The target is an Lrp/AsnC family transcriptional regulator from Euryarchaeota: MIAFILCVVQPGTEEDVIEKISNMKNVIEVHELYGEYDMIVKVNVKELGELDILTSSIRRVPGVQMSSTMIKK

The starting binder was an antibody Fv: VH: EVQLVQSGAEVKKPGSSVKVSCKASGGILKFYASSWVRQAPGQGLEWMGGIIPLIDMENYAQKFQGRVTITADESTSTAYMELSSLRSEDTAVYYCARVPLLKKDTGHFSWGQGTLVTVSS VL: NFMLTQPHSVSESPGKTVTISCTRSSGSIGSNSVYWYQQRPGSAPTTVIYRNNKRPSGVPDRFSGSIDSSSNSASLTISGLKTEDEADYYCQSASIFSLYFVFGGGTKLTVL

Modelled complex:
């Protein structure tokens, strides 16, 4: 199951946040964005339970201010 | 950098629908916003609506709400615009435009060549 | 909801400088990114300025964009005018993740 997690990140923490998130299990890609969100995280998980765990782990990274999860279909 | 290729010109009768396609050449563009813009003869550019397939988001200009449907097929990197209940005033060149979302890419719009839709009795 | 107002036409001589304004009716011009497009007759638009002041590859450095908060406007400046710059020019305000795009009415540039 592919999902995308859009993050707003505290200015000045972007590089540290990218590094931490990139090393998480089931994270495929992390990219910086133009516009209202600062990052998009592509993940591949077996089920919604794994997605909830991963989303919670991302939100605990110092510098992550908010996230919004979009499930691909 | 990305080249957008639109479907060919169409002649339509009032009351019918038209569906215009817009394909990104040179590979699949995964992270983009797609926009549709029309230009009636001698007139300016008029935004119709857009889609961000990644987040399943679409929005339409108020003028076209209820008549326009924008969709995307990510596997072919193709966007579609369908305009229903056509009138003579809908005679225009229809453009697609796309902008990459990622900071690693250039953040400017690329435009298709345009598709002439003529609505006549 | 807001409108972008451009002068209907501007003209200037080759070698001179022209500025095309784009004034936002409500809310701040700086709230969204501004884009500028060139359109020659019978052709699709092409991007000459993106994200307020950046040029795509291949656009001459005599094209520049700016934002002025005090007049609530964006400007396209073309220095060293050439006859090939004769075209229609459109500004656009874009909020990409809101899918909210507004075009100015366009400006016909004549190079005399």
């Amino acid at each position: 199951m592919i999902a995308f997690i859009l993050c707003v990140v505290q200015p000045g923490t972007e590089e540290d946040v990218i590094e931490k998130i990139s090393n998480m299990k089931n994270v495929i890609e992390v990219h910086e964005l133009y516009g209202e969100y600062d990052m998009i995280v592509k993940v591949n998980v077996k089920e919604l339970g794994e997605l909830d765990i991963l989303t919670s782990s991302i939100r605990r990274v110092p510098g992550v201010q908010m996230s919004s999860t979009m499930i691909k279909k | 950098e990305v080249q957008l290729v639109q479907s060919g010109a169409e002649v339509k009768k009032p009351g019918s629908s038209v569906k215009v396609s817009c394909k990104a050449s040179g590979g699949i563009l995964k992270f983009y916003a797609s926009s549709w813009v029309r230009q009636a003869p001698g007139q300016g550019l008029e935004w119709m609506g857009g889609i961000i397939p990644l987040i399943d988001m679409e929005n339409y200009a108020q003028k076209f709400q209820g008549r326009v449907t924008i969709t995307a097929d990510e596997s072919t990197s193709t966007a579609y615009m369908e305009l229903s209940s056509l009138r003579s005033e809908d005679t225009a060149v229809y453009y697609c435009a796309r902008v990459p979302l990622l900071k690693k890419d250039t953040g400017h719009f690329s435009w298709g060549q345009g598709t002439l839709v003529t609505v006549s009795s | 909801n807001f409108m972008l107002t451009q002068p209907h036409s501007v003209s200037e001589s080759p070698g001179k400088t022209v500025t095309i304004s784009c004034t936002r009716s409500s809310g701040s011009i700086g709230s969204n990114s501004v884009y500028w497009y060139q359109q020659r007759p019978g052709s699709a638009p092409t991007t000459v300025i993106y994200r307020n002041n950046k040029r795509p590859s291949g656009v001459p450095d005599r094209f520049s964009g700016s934002i002025d908060s005090s007049s609530n406007s964006a400007s396209l400046t073309i220095s060293g005018l050439k006859t090939e710059d004769e075209a229609d020019y459109y500004c656009q305000s874009a909020s990409i993740f809101s899918l909210y795009f507004v075009f100015g009415g366009g400006t016909k540039l004549t190079v005399l």

Binder residues carry H: or L: for the heavy or light chain and are numbered sequentially along each, not by an antibody scheme. Target residues have no prefix.

The site spanned strands and neighbouring loops. At the start, the heavy chain covered the strand residues F4, H31, I40 and M70, reached K72, and paired its CDR-H3 backbone with E32 and Y34. The light chain met the loop from L33 to Y37. All structures and binding effects here are computed estimates that experiments would need to confirm.

## Step 1: H:I55L/H:L102M/H:G107M

H:I55L/H:L102M/H:G107M, applied to the starting binder, was predicted to yield a looser one. In CDR-H2, leucine at H:55 lay against F4 and I40 instead of M70. In CDR-H3, H:M102 kept the contact with H31, while H:M107 found no steady partner where glycine had grazed Y34. No single mutation could be blamed, and the parent sequence, meaning the best design so far, stayed unchanged.

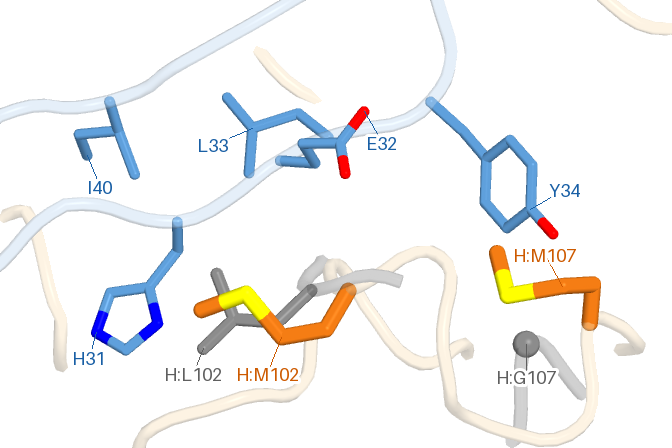
H:L102M/H:G107M is shown near H31, E32, L33, Y34 and I40, with old side chains gray, new ones orange and target residues blue. The close-ups each come from a single predicted structure, whose polar contacts are dashed; the discussion ignores those that don't recur across predictions.

## Step 2: H:P53T

Set against the parent sequence, H:P53T matched it in predicted binding and was not kept. This CDR-H2 position lost its backbone hydrogen bond to K72, and the H:E74 salt bridge to K72 also went. New contacts, H:D56 with K72 and H:K30 with E29, may have compensated.

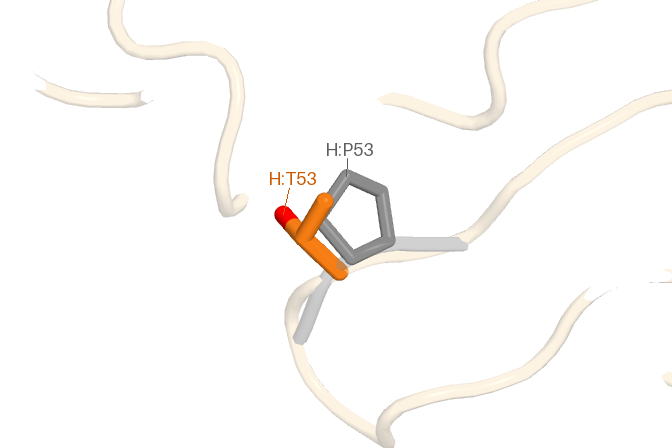
H:P53T is shown with the old binder laid onto the new pose.

## Step 3: H:I55Q

Due to H:I55Q, the modelled interaction was undermined, so isoleucine stayed. It had rested against M70, and a polar amide is plausibly a poor partner for methionine. The variant could not be placed reliably, however, so its contacts offered no explanation.

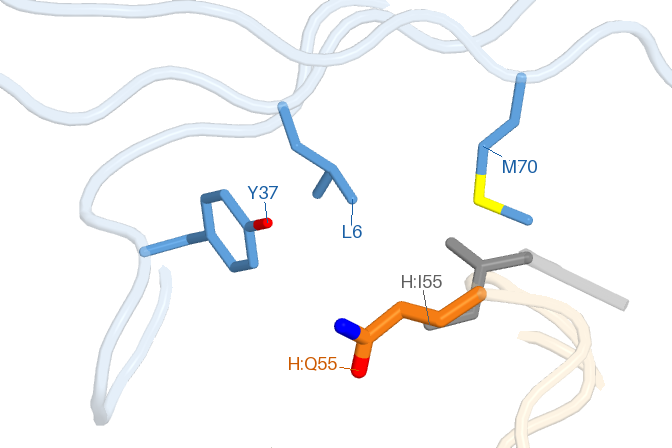
H:I55Q is shown with L6, Y37 and M70.

## Step 4: L:F97N

L:F97N gave a binder predicted to be looser and was dropped. The CDR-L3 phenylalanine had lain across L33, E36 and Y37, with a backbone hydrogen bond to E36. Asparagine offered only a hydrogen bond to the Y34 backbone, probably too little to replace the surface the ring had buried.

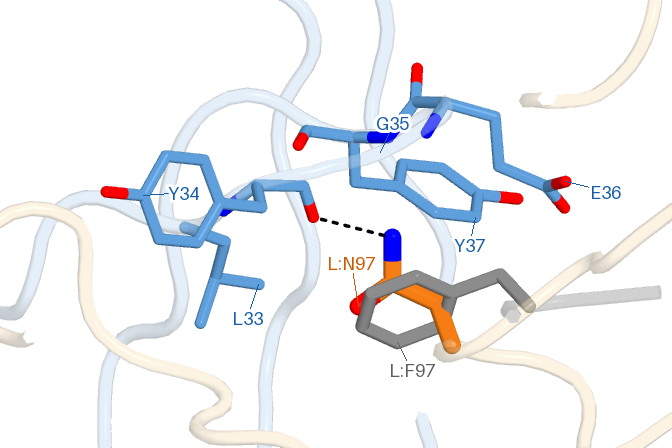
L:F97N is shown with the target loop from L33 to Y37.

## Step 5: H:P100V

H:P100V stood level with the parent sequence in the prediction and was not adopted. Proline and valine alike only brushed Y34 from CDR-H3, suggesting that little depended on this side chain.

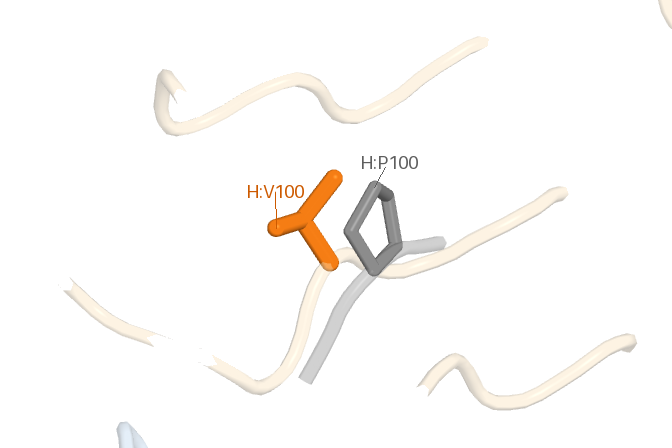
H:P100V is shown in close-up.

## Step 6: H:L54F

With H:L54F, the computed interaction was reinforced. Leucine at this CDR-H2 position had packed only against F4, whereas phenylalanine also reached E29, H31, I40 and K42. A broad, flat ring seems to suit this strand surface, where it can cover both nonpolar residues and the carbon stems of charged ones. Nearby, H:K30 gained a salt bridge to E29, while H:E74 lost its bridge to K72. The mutation was carried forward.

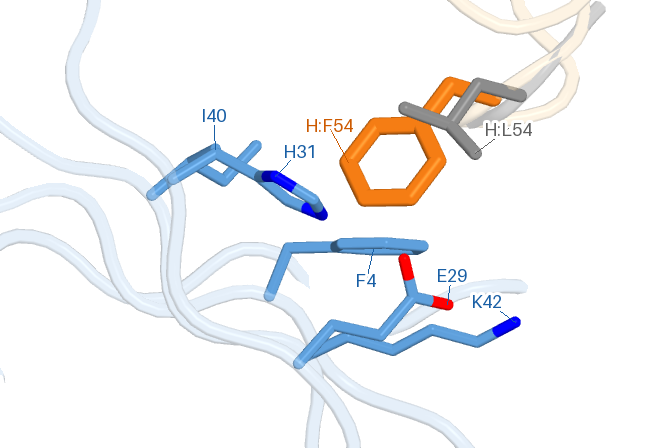
H:L54F is shown with F4, E29, H31, I40 and K42, the old binder laid onto the new pose.

## Step 7: H:F31H/H:A33V/L:R51Y

H:F31H/H:A33V/L:R51Y was predicted to yield a tighter binder. In CDR-H1, histidine only skimmed E29 and the target's H31, where phenylalanine had packed against the latter. Neither residue at H:33 made steady contact. In CDR-L2, tyrosine kept arginine's contact with Y34 and added G35, whose lack of a side chain can let a ring approach the backbone.

CDR-H3 traded hydrogen bonds to Y34 for H:T106 packing there and an H:K103 salt bridge to E32. This step alone could not divide the credit, and all three mutations joined the parent sequence.

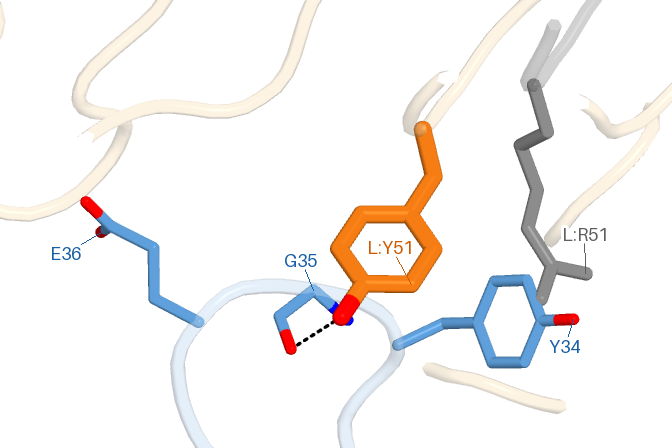
L:R51Y is shown with Y34, G35 and E36.

## Step 8: H:H31F/L:Y51R/L:S95A

The set H:H31F/L:Y51R/L:S95A underperformed the parent sequence in predicted binding and was discarded. Phenylalanine regained its packing against the target's H31, but arginine gave up G35, and H:T106 left Y34. In CDR-L3, alanine grazed E36 just as serine had. The losses around Y34 may have outweighed any gain.

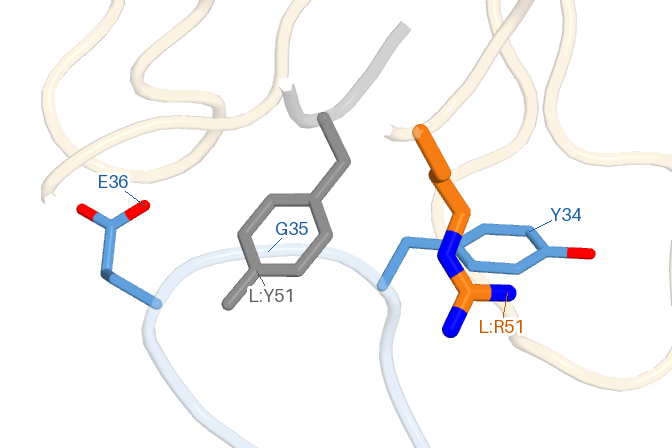
L:Y51R is shown with Y34, G35 and E36.

## Step 9: L:K54L

L:K54L left the modelled interaction undisturbed and was not kept. Both side chains leaned on Y34 from CDR-L2, suggesting that lysine contributed through its hydrocarbon stem more than its charge.

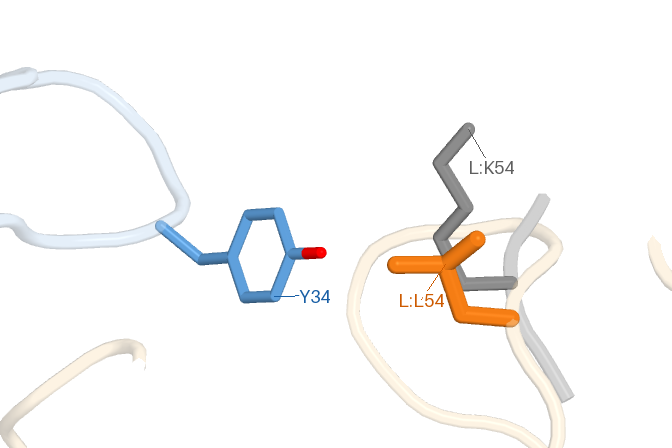
L:K54L is shown with Y34.

## Step 10: L:Y51R

L:Y51R, applied alone, was predicted to loosen binding, so tyrosine stayed. Its packing against Y34 and G35 shrank to a glancing touch on Y34. The H:K103 salt bridge and H:T106 packing also vanished, although H:L101 recovered its backbone bond to Y34. This reversal isolated tyrosine as a contributor in step 7, perhaps both covering the target loop and helping to position CDR-H3.

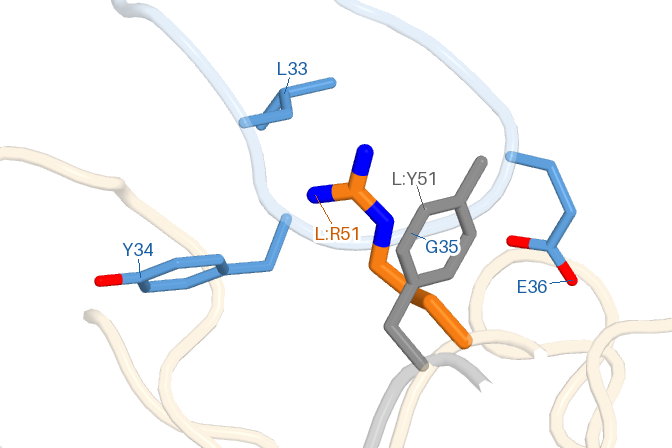
L:Y51R is shown with L33, Y34, G35 and E36.

## Step 11: H:L102N

H:L102N fell far below the parent sequence in predicted binding and was rejected. Leucine had packed against H31, whereas asparagine hardly reached E32 and Y34. Next door, H:K103 lost its backbone pairing with E32, and H:F54 came off F4 and E29. The leucine may therefore help seat both CDR-H3 and CDR-H2.

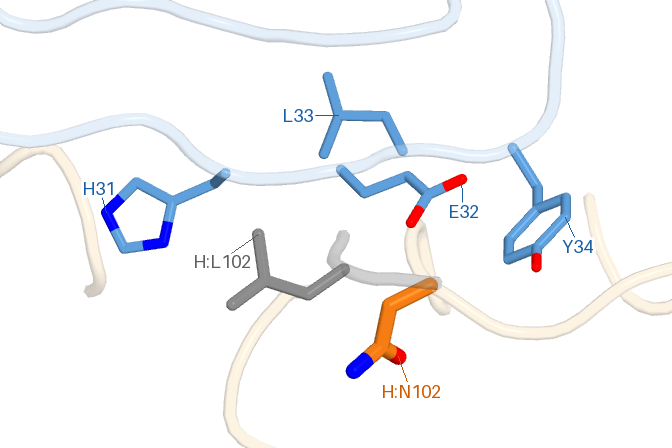
H:L102N is shown with H31, E32, L33 and Y34.

## Step 12: H:L102Y

Due to H:L102Y, the computed interaction was severely undermined, and leucine stayed. Tyrosine kept H31 and added L33, while H:F54 lost H31. The larger ring may have crowded that shared patch, but the contacts do not explain so large a drop.

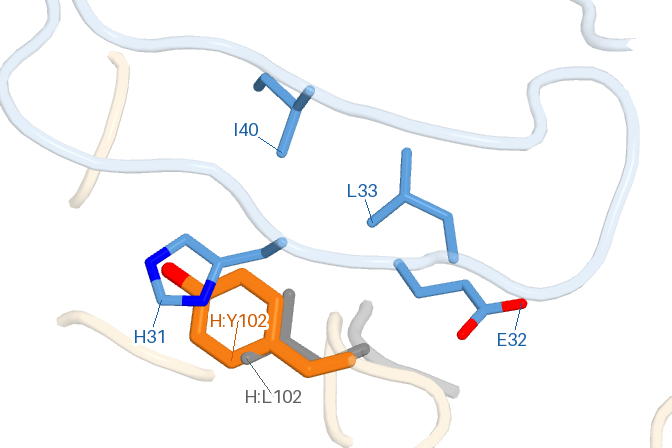
H:L102Y is shown with H31, E32, L33 and I40.

## Step 13: H:H31F

H:H31F on its own yielded a binder predicted to be tighter and was carried forward. Histidine's faint contacts gave way to packing against the target's H31, which the larger, nonpolar ring probably covered better. In hindsight, step 7 seems to have gained despite its histidine, and step 8 to have lost despite its phenylalanine. A combined result can hide mutations pulling in opposite directions.

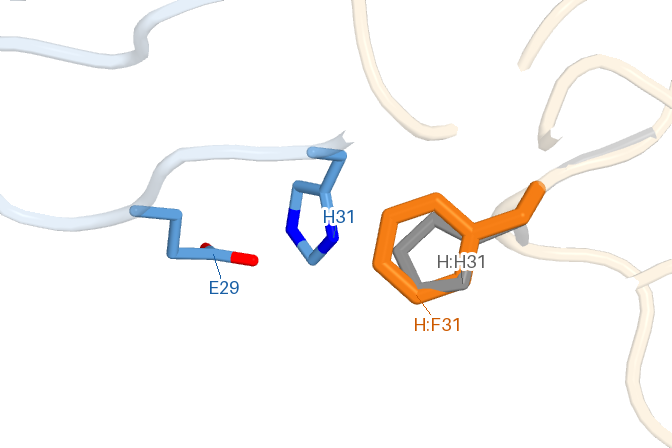
H:H31F is shown with the target's E29 and H31.

## Step 14: H:L102H

Against the parent sequence, H:L102H was predicted to perform far worse and was dropped. Histidine kept leucine's packing against H31 and even hydrogen-bonded to it. However, H:F54 lost E29 and H31, and H:K30 came close to the similarly charged K42. The new bond apparently could not pay for disturbing the neighbours.

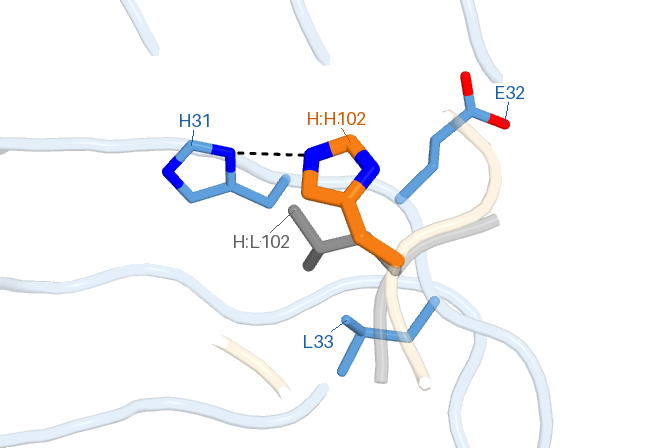
H:L102H is shown with H31, E32 and L33.

## Step 15: H:I55W

H:I55W greatly weakened the modelled interaction and was rejected. Isoleucine by now sat against F4 and M70, whereas tryptophan met L6 and M70. The binder shifted, and H:F54 lost E29, H31 and K42. The indole was probably too bulky to fit without prying its neighbour away.

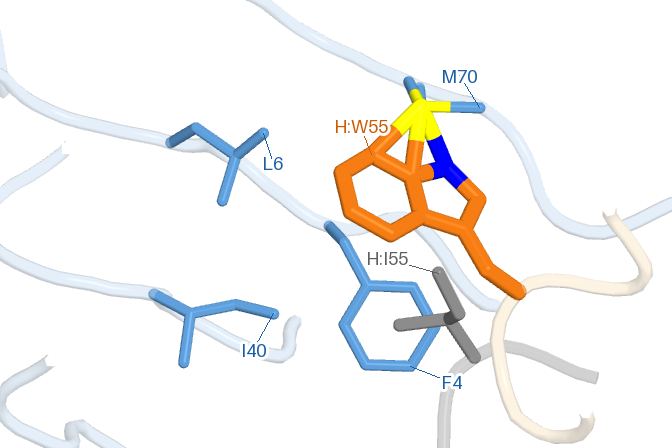
H:I55W is shown with F4, L6, I40 and M70.

## Step 16: H:I55V

H:I55V yielded a binder predicted to be equivalent to the parent sequence, which was retained. Valine preserved the contacts with F4 and M70, suggesting that a compact, beta-branched hydrophobic residue was enough.

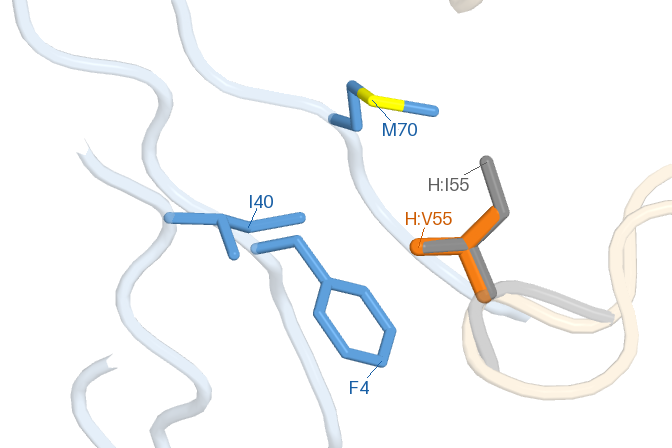
H:I55V is shown with F4, I40 and M70.

## The resulting design

The best design came from step 13 and differed from the start by H:A33V/H:L54F/L:R51Y. It was predicted to bind far better than the starting Fv, with a confidently modelled interface. H:A33V was never tested alone, so its value remained unknown.

Its sequence was: VH: EVQLVQSGAEVKKPGSSVKVSCKASGGILKFYVSSWVRQAPGQGLEWMGGIIPFIDMENYAQKFQGRVTITADESTSTAYMELSSLRSEDTAVYYCARVPLLKKDTGHFSWGQGTLVTVSS VL: NFMLTQPHSVSESPGKTVTISCTRSSGSIGSNSVYWYQQRPGSAPTTVIYYNNKRPSGVPDRFSGSIDSSSNSASLTISGLKTEDEADYYCQSASIFSLYFVFGGGTKLTVL

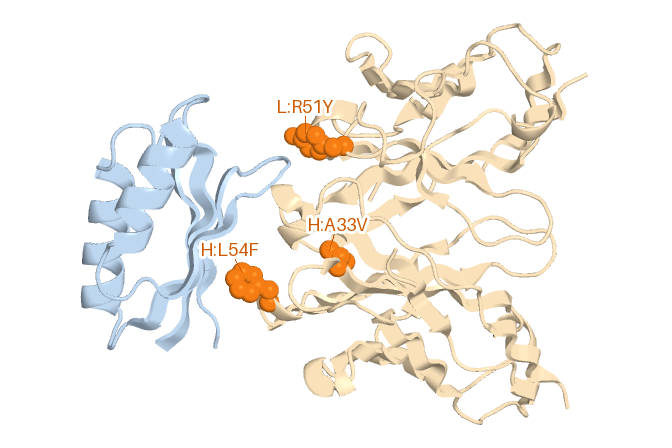
The whole final complex is shown with the target pale blue, the binder pale orange and side chains that differ from the start as orange spheres.

On the target's strands, the predictions favor closely fitted nonpolar side chains: phenylalanine at H:54 over the patch around F4 and I40, isoleucine or valine at H:55 against F4 and M70, and both H:F31 and H:L102 against the target's H31. Around the loop, they favor aromatics, with L:Y51 over Y34 and G35 and L:F97 against L33, reaching L6 and M70 in the final model. Salt bridges from H:K30 to E29, H:D56 to K72 and H:K103 to E32 accompanied this packing, though none was tested directly.

The predictions argue against asparagine, histidine or tyrosine at H:102, glutamine or tryptophan at H:55, histidine at H:31, arginine at L:51 and asparagine at L:97. Each of the largest predicted losses also stripped contacts from H:F54, so the favored designs are those that leave this ring seated on the strands.